The target is a thioesterase domain-containing protein from core chlorophytes, and the sequence shown may be one domain of it.

Target sequence: MASLFPAIIGSRFPGTVYASQTLRFRAPALVGQAVTATVTVQRVSGRRVTFATSVVAAGSGQVLVDGEALALLPRE

The starting binder is an antibody Fv: VH: QVQLVQSGAEVKKPGASVKVSCKASGYTSELSSFGWFRQAPGQGLEWIGDIIPDYGAINYNEIFKGKATMTADTSTNTAYMELSSLRSEDTAVYYCSRSGIRGPYSYWGQGTLVTVSS VL: DIQMTQRPDSLSASVGDRVTMSCKSSQSLYDPLSEDNELTWYQQKPGQPPKLLIYWGSKRHSGVPDRFSGSGSGTDFTFTISSLQPEDIATYYCQNTWEFPYTFGQGTKVEIK

Here is the predicted structure of the unmutated complex.
């Protein structure tokens, strides 16, 4: 599930380096369970972008995983 | 080119509130922020906070929480800062600024003088 | 909060002189991941907004004359005007752009003798 975040970030912000990720596992996920991964910009400082990241169960909206991602924008 | 035009000077009595606007022309990026700054007469600069309009991300300097409220309207490319419960020590020039891509605060408004007096 | 201390508070120099001033932060502003220092320098003339001169400790903003430069790393930064011009009369501020709140130094006022 956490591998969804680099894919979302890389698609939205091409050329960005996925630098770090924190994860908190809030609840178990069932095999085959539909989920929604969300990435939200929280802070930009120079080349650093901090994202709030979460995975929720599609039906219930229960948070399964949350955390923060750090990415670096490309140099020009 | 990006230009920032702020609303005009305001004179307020203690206890009132004021809302300063900052209209940007030109485009930067979805990651660009509006920053707000205070400079009291004869003093240095203070960072109040910033807002990333496209994501609604807001960060306040702790000393301005409860005093300042920042909002933005992406449809008009305009940022707002409201100061509440004004006191005489809130008298200052207030600046808005906009970050460039990967850059610091590159674009600055002309400043808005807010005077708080009885 | 990261405290920013500028030295001197003011200085007076002749046209053509090399002028230096310092900015010291209470915590390192170096980002080992990007290899940038998150330290910014501004010029402010009376009645005007600040003007960006230097960012990332040493990167000159577009359109800024070559006589302006920044150097240093970590907690110790220097801003230099290689040959002072009459139009350089202003107050110069450093700013922490590493961590909230993005604090400023108190400024260094530059005057012509």
């Amino acid at each position: 599930m956490a591998s969804l975040f680099p894919a979302i970030i890389g698609s939205r912000f091409p050329g960005t380096v996925y630098a770090s990720q924190t994860l908190r596992f809030r609840a178990p996920a069932l095999v085959g369970q539909a989920v929604t991964a969300t990435v939200t910009v929280q802070r930009v400082s120079g080349r650093r972008v901090t994202f709030a990241t979460s995975v929720v169960a599609a039906g219930s909206g229960q948070v399964l995983v949350d955390g923060e991602a750090l990415a670096l924008l490309p140099r020009e | 080119q990006v230009q920032l035009v702020q609303s005009g000077a305001e004179v307020k009595k203690p206890g009132a509130s004021v809302k300063v606007s900052c209209k940007a022309s030109g485009y930067t990026s979805e990651l660009s922020s509006f920053g707000w700054f205070r400079q009291a007469p004869g003093q240095g600069l203070e960072w109040i906070g910033d807002i990333i309009p496209d994501y609604g991300a807001i960060n306040y300097n702790e000393i301005f929480k409860g005093k300042a409220t920042m909002t933005a309207d992406t449809s008009t490319n305009t940022a707002y800062m409201e100061l509440s419960s004004l006191r005489s020590e809130d008298t200052a020039v207030y600046y808005c600024s906009r970050s460039g891509i990967r850059g610091p605060y590159s674009y600055w408004g002309q400043g808005t003088l807010v005077t708080v007096s009885s | 909060d990261i405290q920013m201390t500028q030295r001197p508070d003011s200085l007076s120099a002749s046209v053509g002189d090399r002028v230096t001033m310092s900015c010291k932060s209470s915590q390192s502003l170096y980002d080992p991941l990007s290899e940038d220092n998150e330290l910014t320098w501004y010029q402010q003339k009376p009645g005007q907004p600040p003007k960006l001169l230097i960012y990332w400790g040493s990167k000159r903003h577009s359109g800024v004359p070559d006589r302006f430069s920044g150097s240093g790393s970590g907690t110790d930064f220097t801003f230099t005007i290689s040959s002072l011009q009459p139009e350089d009369i202003a107050t110069y501020y450093c700013q922490n752009t590493w961590e909230f709140p993005y604090t400023f130094g108190q400024g260094t006022k530059v005057e012509i003798k």

The site centers on the strands and loop running from V41 to R48, flanked by R12 and F13 and by the C-terminal stretch from L70 to E76. It mixes nonpolar side chains with several arginines. Binder residues carry the prefix H: (heavy chain) or L: (light chain) and are numbered sequentially along each chain; target residues have no prefix. All structures and outcomes described here are computed predictions that have not been verified by measurement.

## Trial 1

With L:L33V + L:F100W, the binder is predicted to hold the target about as strongly as the starting design does. In CDR-L1, the shorter valine keeps leucine's contact with L72 but no longer reaches A19 or L70. In CDR-L3, tryptophan lies against R43 as phenylalanine does. Neither replacement is kept.

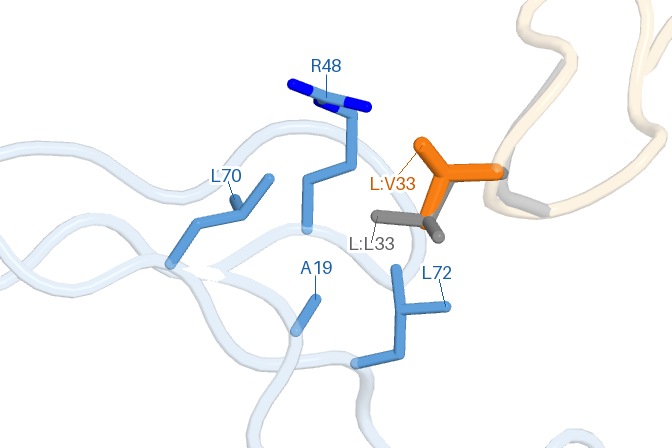
L:L33V near A19, R48, L70 and L72, with the old side chain in gray, the new one in orange and target residues in blue. In every panel, a dashed line is a polar contact in that particular model; the text follows the consensus of the predictions, so the two can differ.

## Trial 2

For the H:E30R + H:I52D variant, the computed verdict is strongly detrimental, and it is discarded. In the starting design, H:E30 (CDR-H1) forms a salt bridge with R12 and touches F13, while H:I52 (CDR-H2) rests against R43 and V44. The variant cannot be placed reliably, so repulsion from R12 and the cost of a carboxylate beside V44 are only plausible explanations.

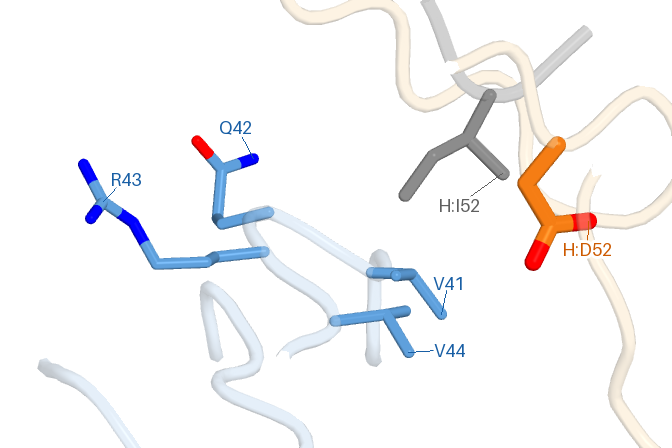
H:I52D with V41, Q42, R43 and V44.

## Trial 3

Once H:Y55H + L:T97V is introduced, the modelled interaction stays about the same, and the pair is not adopted. Histidine in CDR-H2 keeps the V41 contact, reaches T40 and hydrogen bonds to the V41 backbone, but H:I52 loses V44. L:97 in CDR-L3 bonds to S45 through its backbone, which valine does as well as threonine.

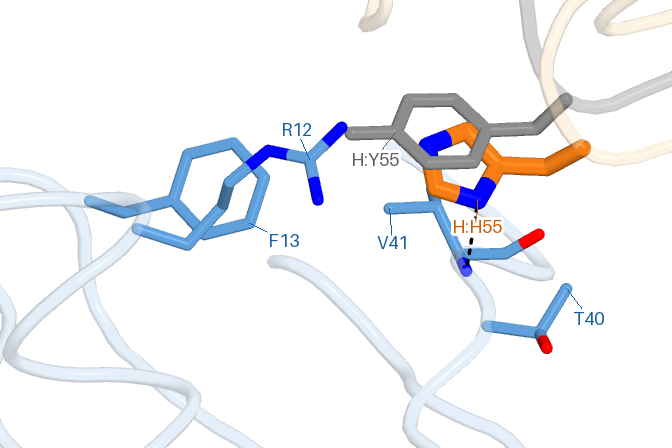
H:Y55H with R12, F13, T40 and V41.

## Trial 4

Little effect on affinity is expected from H:R102D + L:E99D, and the starting design stands. In CDR-H3, arginine contacts L73, P74 and E76 and hydrogen bonds to the P74 backbone; aspartate retains only E76, a like charge. In CDR-L3, L:D99 turns a marginal contact with R43 into a salt bridge, which may offset that loss.

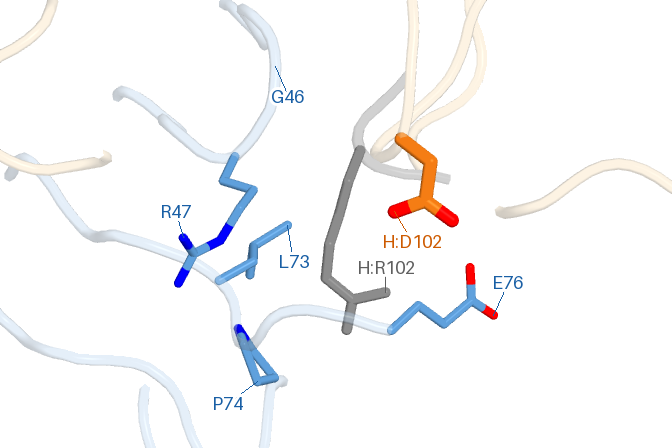
H:R102D with G46, R47, L73, P74 and E76.

## Trial 5

For H:E30W + L:L33W, predicted binding is much lower, and both are dropped. The model gives no dependable arrangement for this complex. Tryptophan cannot reproduce the H:E30 salt bridge to R12, and it may be too bulky where L:L33 meets A19, L70 and L72. The two effects cannot be separated.

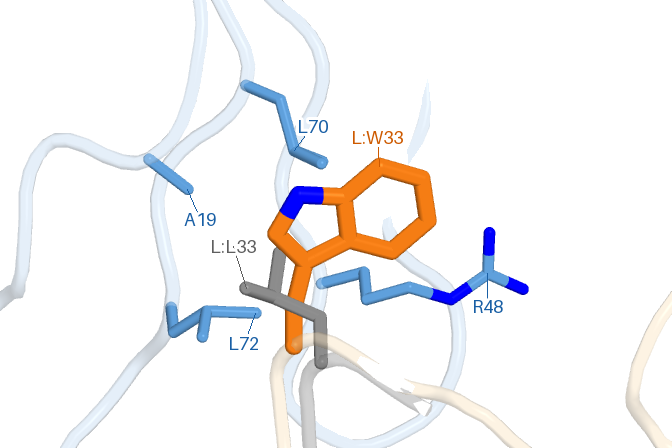
L:L33W with A19, R48, L70 and L72.

## Trial 6

If the binder carries H:L31Q + H:I52V, it is predicted to bind far less strongly. H:L31 in CDR-H1 normally sits among F13, V41, V44 and L73, a nonpolar patch likely to disfavor a polar amide. Valine also shortens the side chain facing R43 and V44. The variant's position on the target is too uncertain to confirm either idea, and it is set aside.

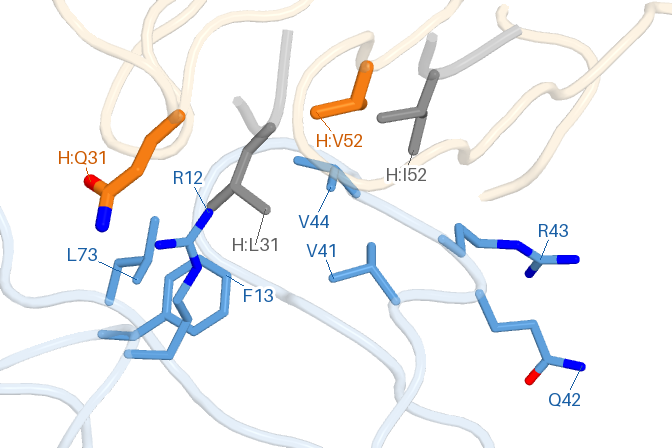
H:L31Q + H:I52V with surrounding residues including F13, V41, R43, V44 and L73.

## Trial 7

The H:Y55R + L:F100Y variant is computed to be detrimental and is not kept. Arginine gives up the tyrosine's contact with V41 and only grazes T40, while H:I52 loses V44. L:Y100 still lies against R43, so the contacts suggest, without isolating it, that removing the ring at H:55 is the costlier change.

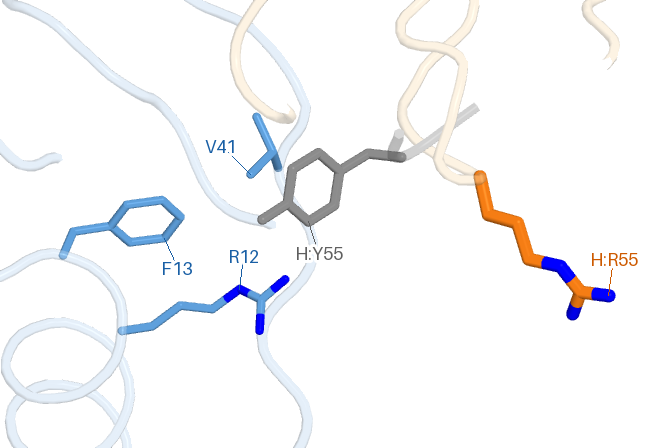
H:Y55R with R12, F13 and V41.

## Trial 8

Once H:E30Y + L:D36A is introduced, the predicted interaction weakens sharply, and the starting design remains the best design so far. Each replacement removes a carboxylate paired with a target arginine: H:E30 with R12, and L:D36 in CDR-L1 with R75. Losing both salt bridges is a likely cause, although no trustworthy bound structure emerges.

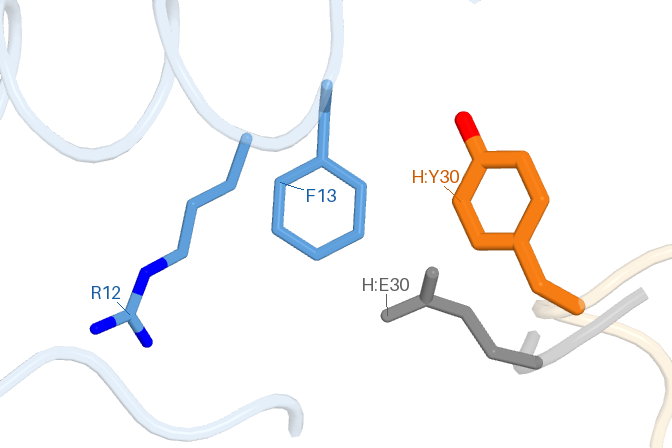
H:E30Y with R12 and F13.

## Trial 9

The expected effect of H:R102P + L:L33H on affinity is beneficial, and this becomes the best design so far. Proline gives up P74 but keeps L73 and E76, and it settles against R47 with a hydrogen bond between the two backbones. Its ring may hold CDR-H3 in a shape suited to that bond. Histidine preserves leucine's contacts with A19, L70 and L72.

Elsewhere, L:Y55 gains a hydrogen bond to E76 and the L:W98 backbone gains one to R48, while L:D31 loses its close packing with R48. Neither replacement can be credited alone.

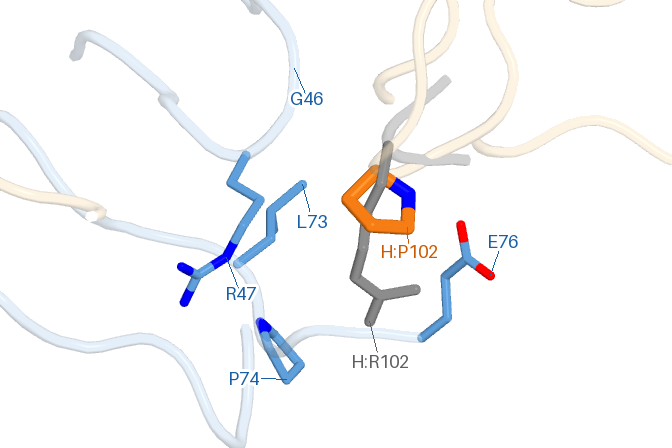
H:R102P with G46, R47, L73, P74 and E76.

## Trial 10

For H:L31I + H:I52V, modelled binding is lower than for the best design so far, and the pair is rejected. Isoleucine keeps F13 and L73 but misses V41 and V44. Valine loses R43 and only brushes V41 and V44. H:P102 also slips away from R47, L73 and E76, although H:N59 now meets R43 and L:W56 meets R75. Both replacements are nonpolar, so shape and reach appear to matter here as well as hydrophobicity.

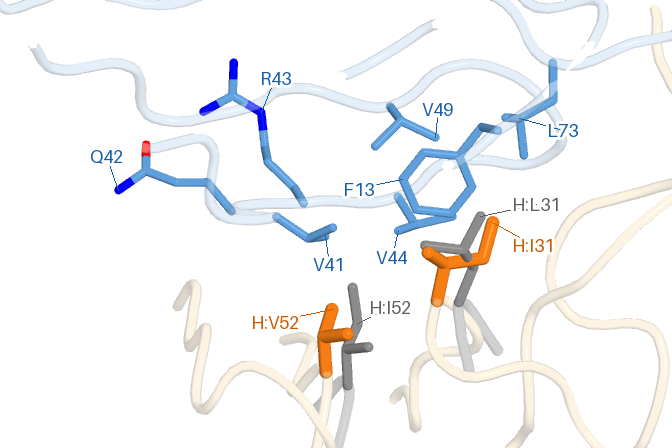
H:L31I + H:I52V with surrounding residues including F13, V41, R43, V44 and L73.

## Trial 11

With H:Y55W + L:Y102F, the binder is predicted to bind more strongly, and both are carried forward. Tyrosine at H:55 contacts only V41, whereas the broader indole spans R12, F13, T40 and V41. In CDR-L3, phenylalanine loses the hydrogen bond to S45 and makes only faint contact with it. H:P102 gains R75, and L:Y55 loses its bond to E76. The wider aromatic contact plausibly outweighs the lost hydrogen bonds, though it is not tested alone.

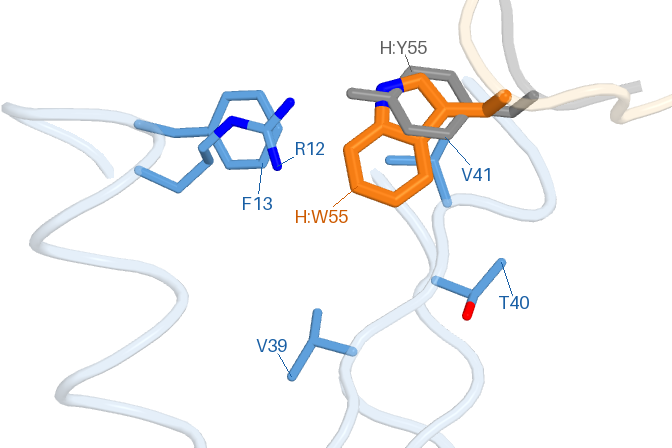
H:Y55W with R12, F13, V39, T40 and V41.

## Trial 12

The computed verdict on H:P102E + L:D36F is strongly detrimental, so neither is retained. Proline's backbone bond to R47 and its contacts with R47, L73 and R75 disappear, and glutamate finds no lasting partner. L:D36, which by now pairs with both R47 and R75, gives way to an uncharged ring that merely skims them. L:S34 loses its backbone bond to R75, and L:K59 comes near that same positive charge. These arginines seem to need a well-placed acid, which the new glutamate does not supply.

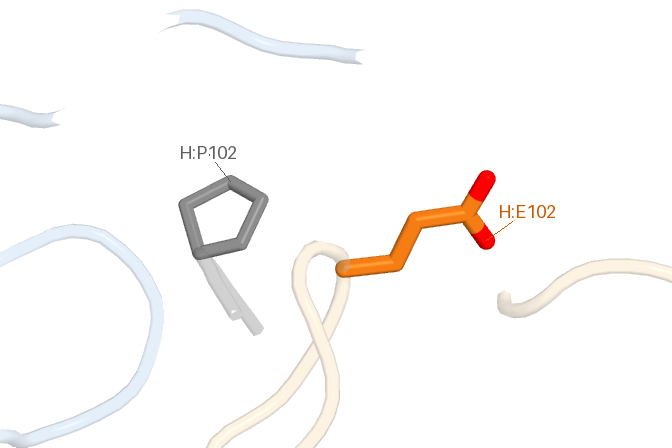
H:P102E, with the old binder laid onto the new pose and no target residue near enough to be drawn.

## Trial 13

Once H:P102K + L:K59R is introduced, the modelled interaction weakens, and the trial 11 design is retained. Lysine touches E76 but lacks proline's contacts with R47, L73 and R75. L:59 trades a slight contact with E76 for a position near R75, where repulsion is likely. The salt bridge from L:D31 to R48 is also lost.

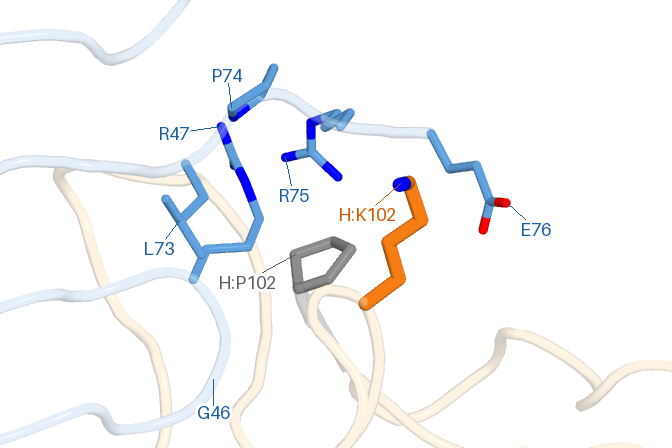
H:P102K with G46, R47 and L73 through E76.

## Trial 14

The expected effect of H:S33P + H:G103V on affinity is beneficial, making this the best design so far. Serine in CDR-H1 has no persistent target contact, whereas proline sets its nonpolar ring against V44. In CDR-H3, valine hardly meets G46, much like glycine, but neighboring H:P104 now rests on it. Some contacts lapse: H:L31 with V44, H:P102 with L73, and L:H33 with L72. Both replacements restrict backbone motion and may steady their loops, but their shares of the gain are unknown.

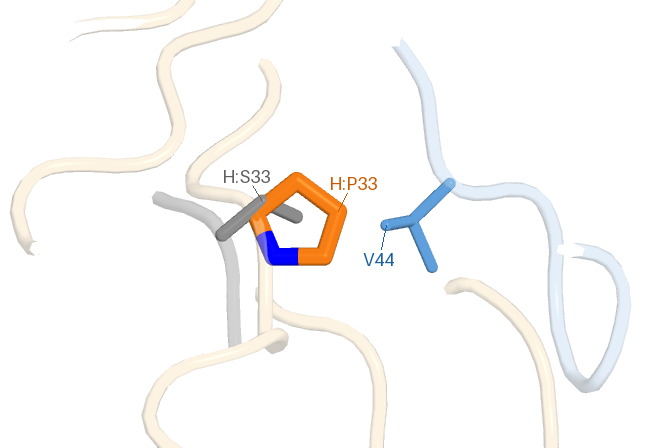
H:S33P with V44.

## Trial 15

For H:W55Y + L:S34T, predicted binding is lower, and the pair is not kept. Returning to tyrosine leaves V41 covered but gives up F13 and T40. Threonine in CDR-L1 still touches L72 but lacks serine's backbone bond to R75. H:E30 loses F13, and H:P102 loses both R75 and its bond to R47. New contacts from H:L31, H:N59 and L:H33 apparently do not compensate. The result fits a preference for tryptophan, although L:S34T may contribute.

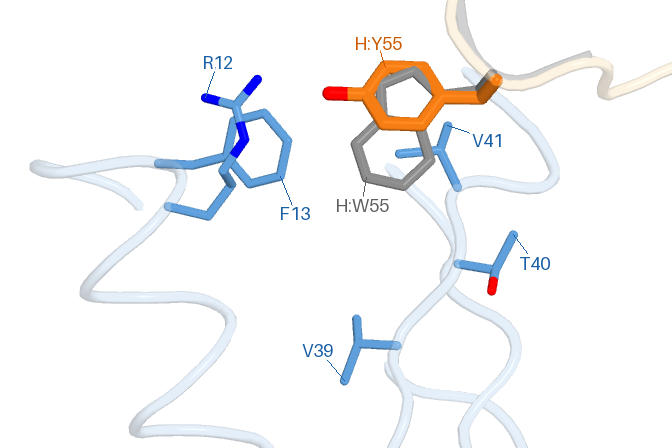
H:W55Y with R12, F13, V39, T40 and V41.

## Trial 16

If the binder carries L:D31H + L:T97Y, it is expected to bind about as strongly, and the best design so far is unchanged. Histidine in CDR-L1 lies against R48 without aspartate's salt bridge, while L:Y97 keeps the backbone bond to S45 and adds one to R48. L:S34 leaves L72 for R47 and R48, and H:L31 gains V49. However, H:P104 loses G46 and L:D36 loses its pairing with R47. Gains and losses may roughly cancel.

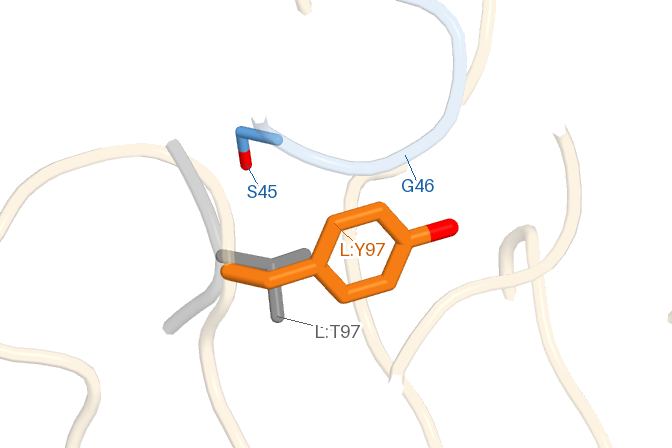
L:T97Y with S45 and G46.

## Final design and target preferences

The best design overall comes from trial 14 and is predicted to bind far better than the start, with a confidently modelled interface. It carries H:S33P + H:Y55W + H:R102P + H:G103V + L:L33H + L:Y102F.

Final sequence: VH: QVQLVQSGAEVKKPGASVKVSCKASGYTSELSPFGWFRQAPGQGLEWIGDIIPDWGAINYNEIFKGKATMTADTSTNTAYMELSSLRSEDTAVYYCSRSGIPVPYSYWGQGTLVTVSS VL: DIQMTQRPDSLSASVGDRVTMSCKSSQSLYDPHSEDNELTWYQQKPGQPPKLLIYWGSKRHSGVPDRFSGSGSGTDFTFTISSLQPEDIATYYCQNTWEFPFTFGQGTKVEIK

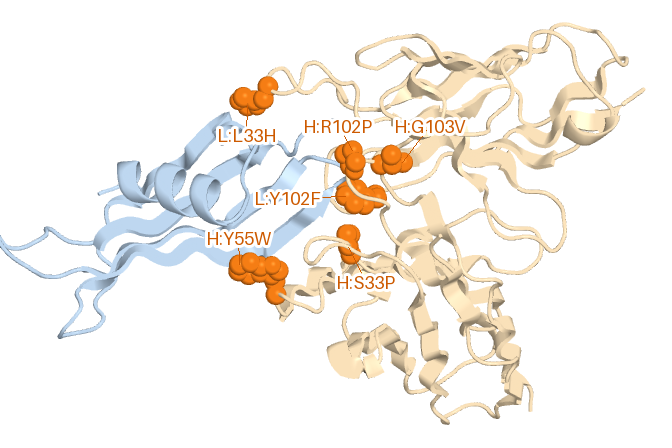
The whole final complex, with the target in pale blue, the binder in pale orange and side chains that differ from the start as orange spheres.

Because every trial changes two residues, preferences at single positions are inferences. Over F13, T40 through V44, and L73, the predictions favor closely fitting nonpolar groups: leucine at H:31, proline at H:33, isoleucine at H:52 and tryptophan at H:55. Beside G46 and R47, they favor a constrained CDR-H3 with H:P102, H:V103 and H:P104.

Around the arginines, the favored design keeps acids at H:30 for R12 and at L:36 for R47 and R75; the pairing of L:D31 with R48 appears more replaceable. Aromatic L:W56, L:W98 and L:F100 also lie against arginines, and the backbones of L:S34, L:T97 and L:W98 supply hydrogen bonds. L:33 accommodates leucine, valine or histidine, and L:97 also tolerates varied side chains.

The predictions argue against removing the acids at H:30 or L:36, making H:31 or H:52 polar or shorter in reach, putting arginine at H:55, exchanging H:P102 for a charged residue, and bringing positive charge close to R75.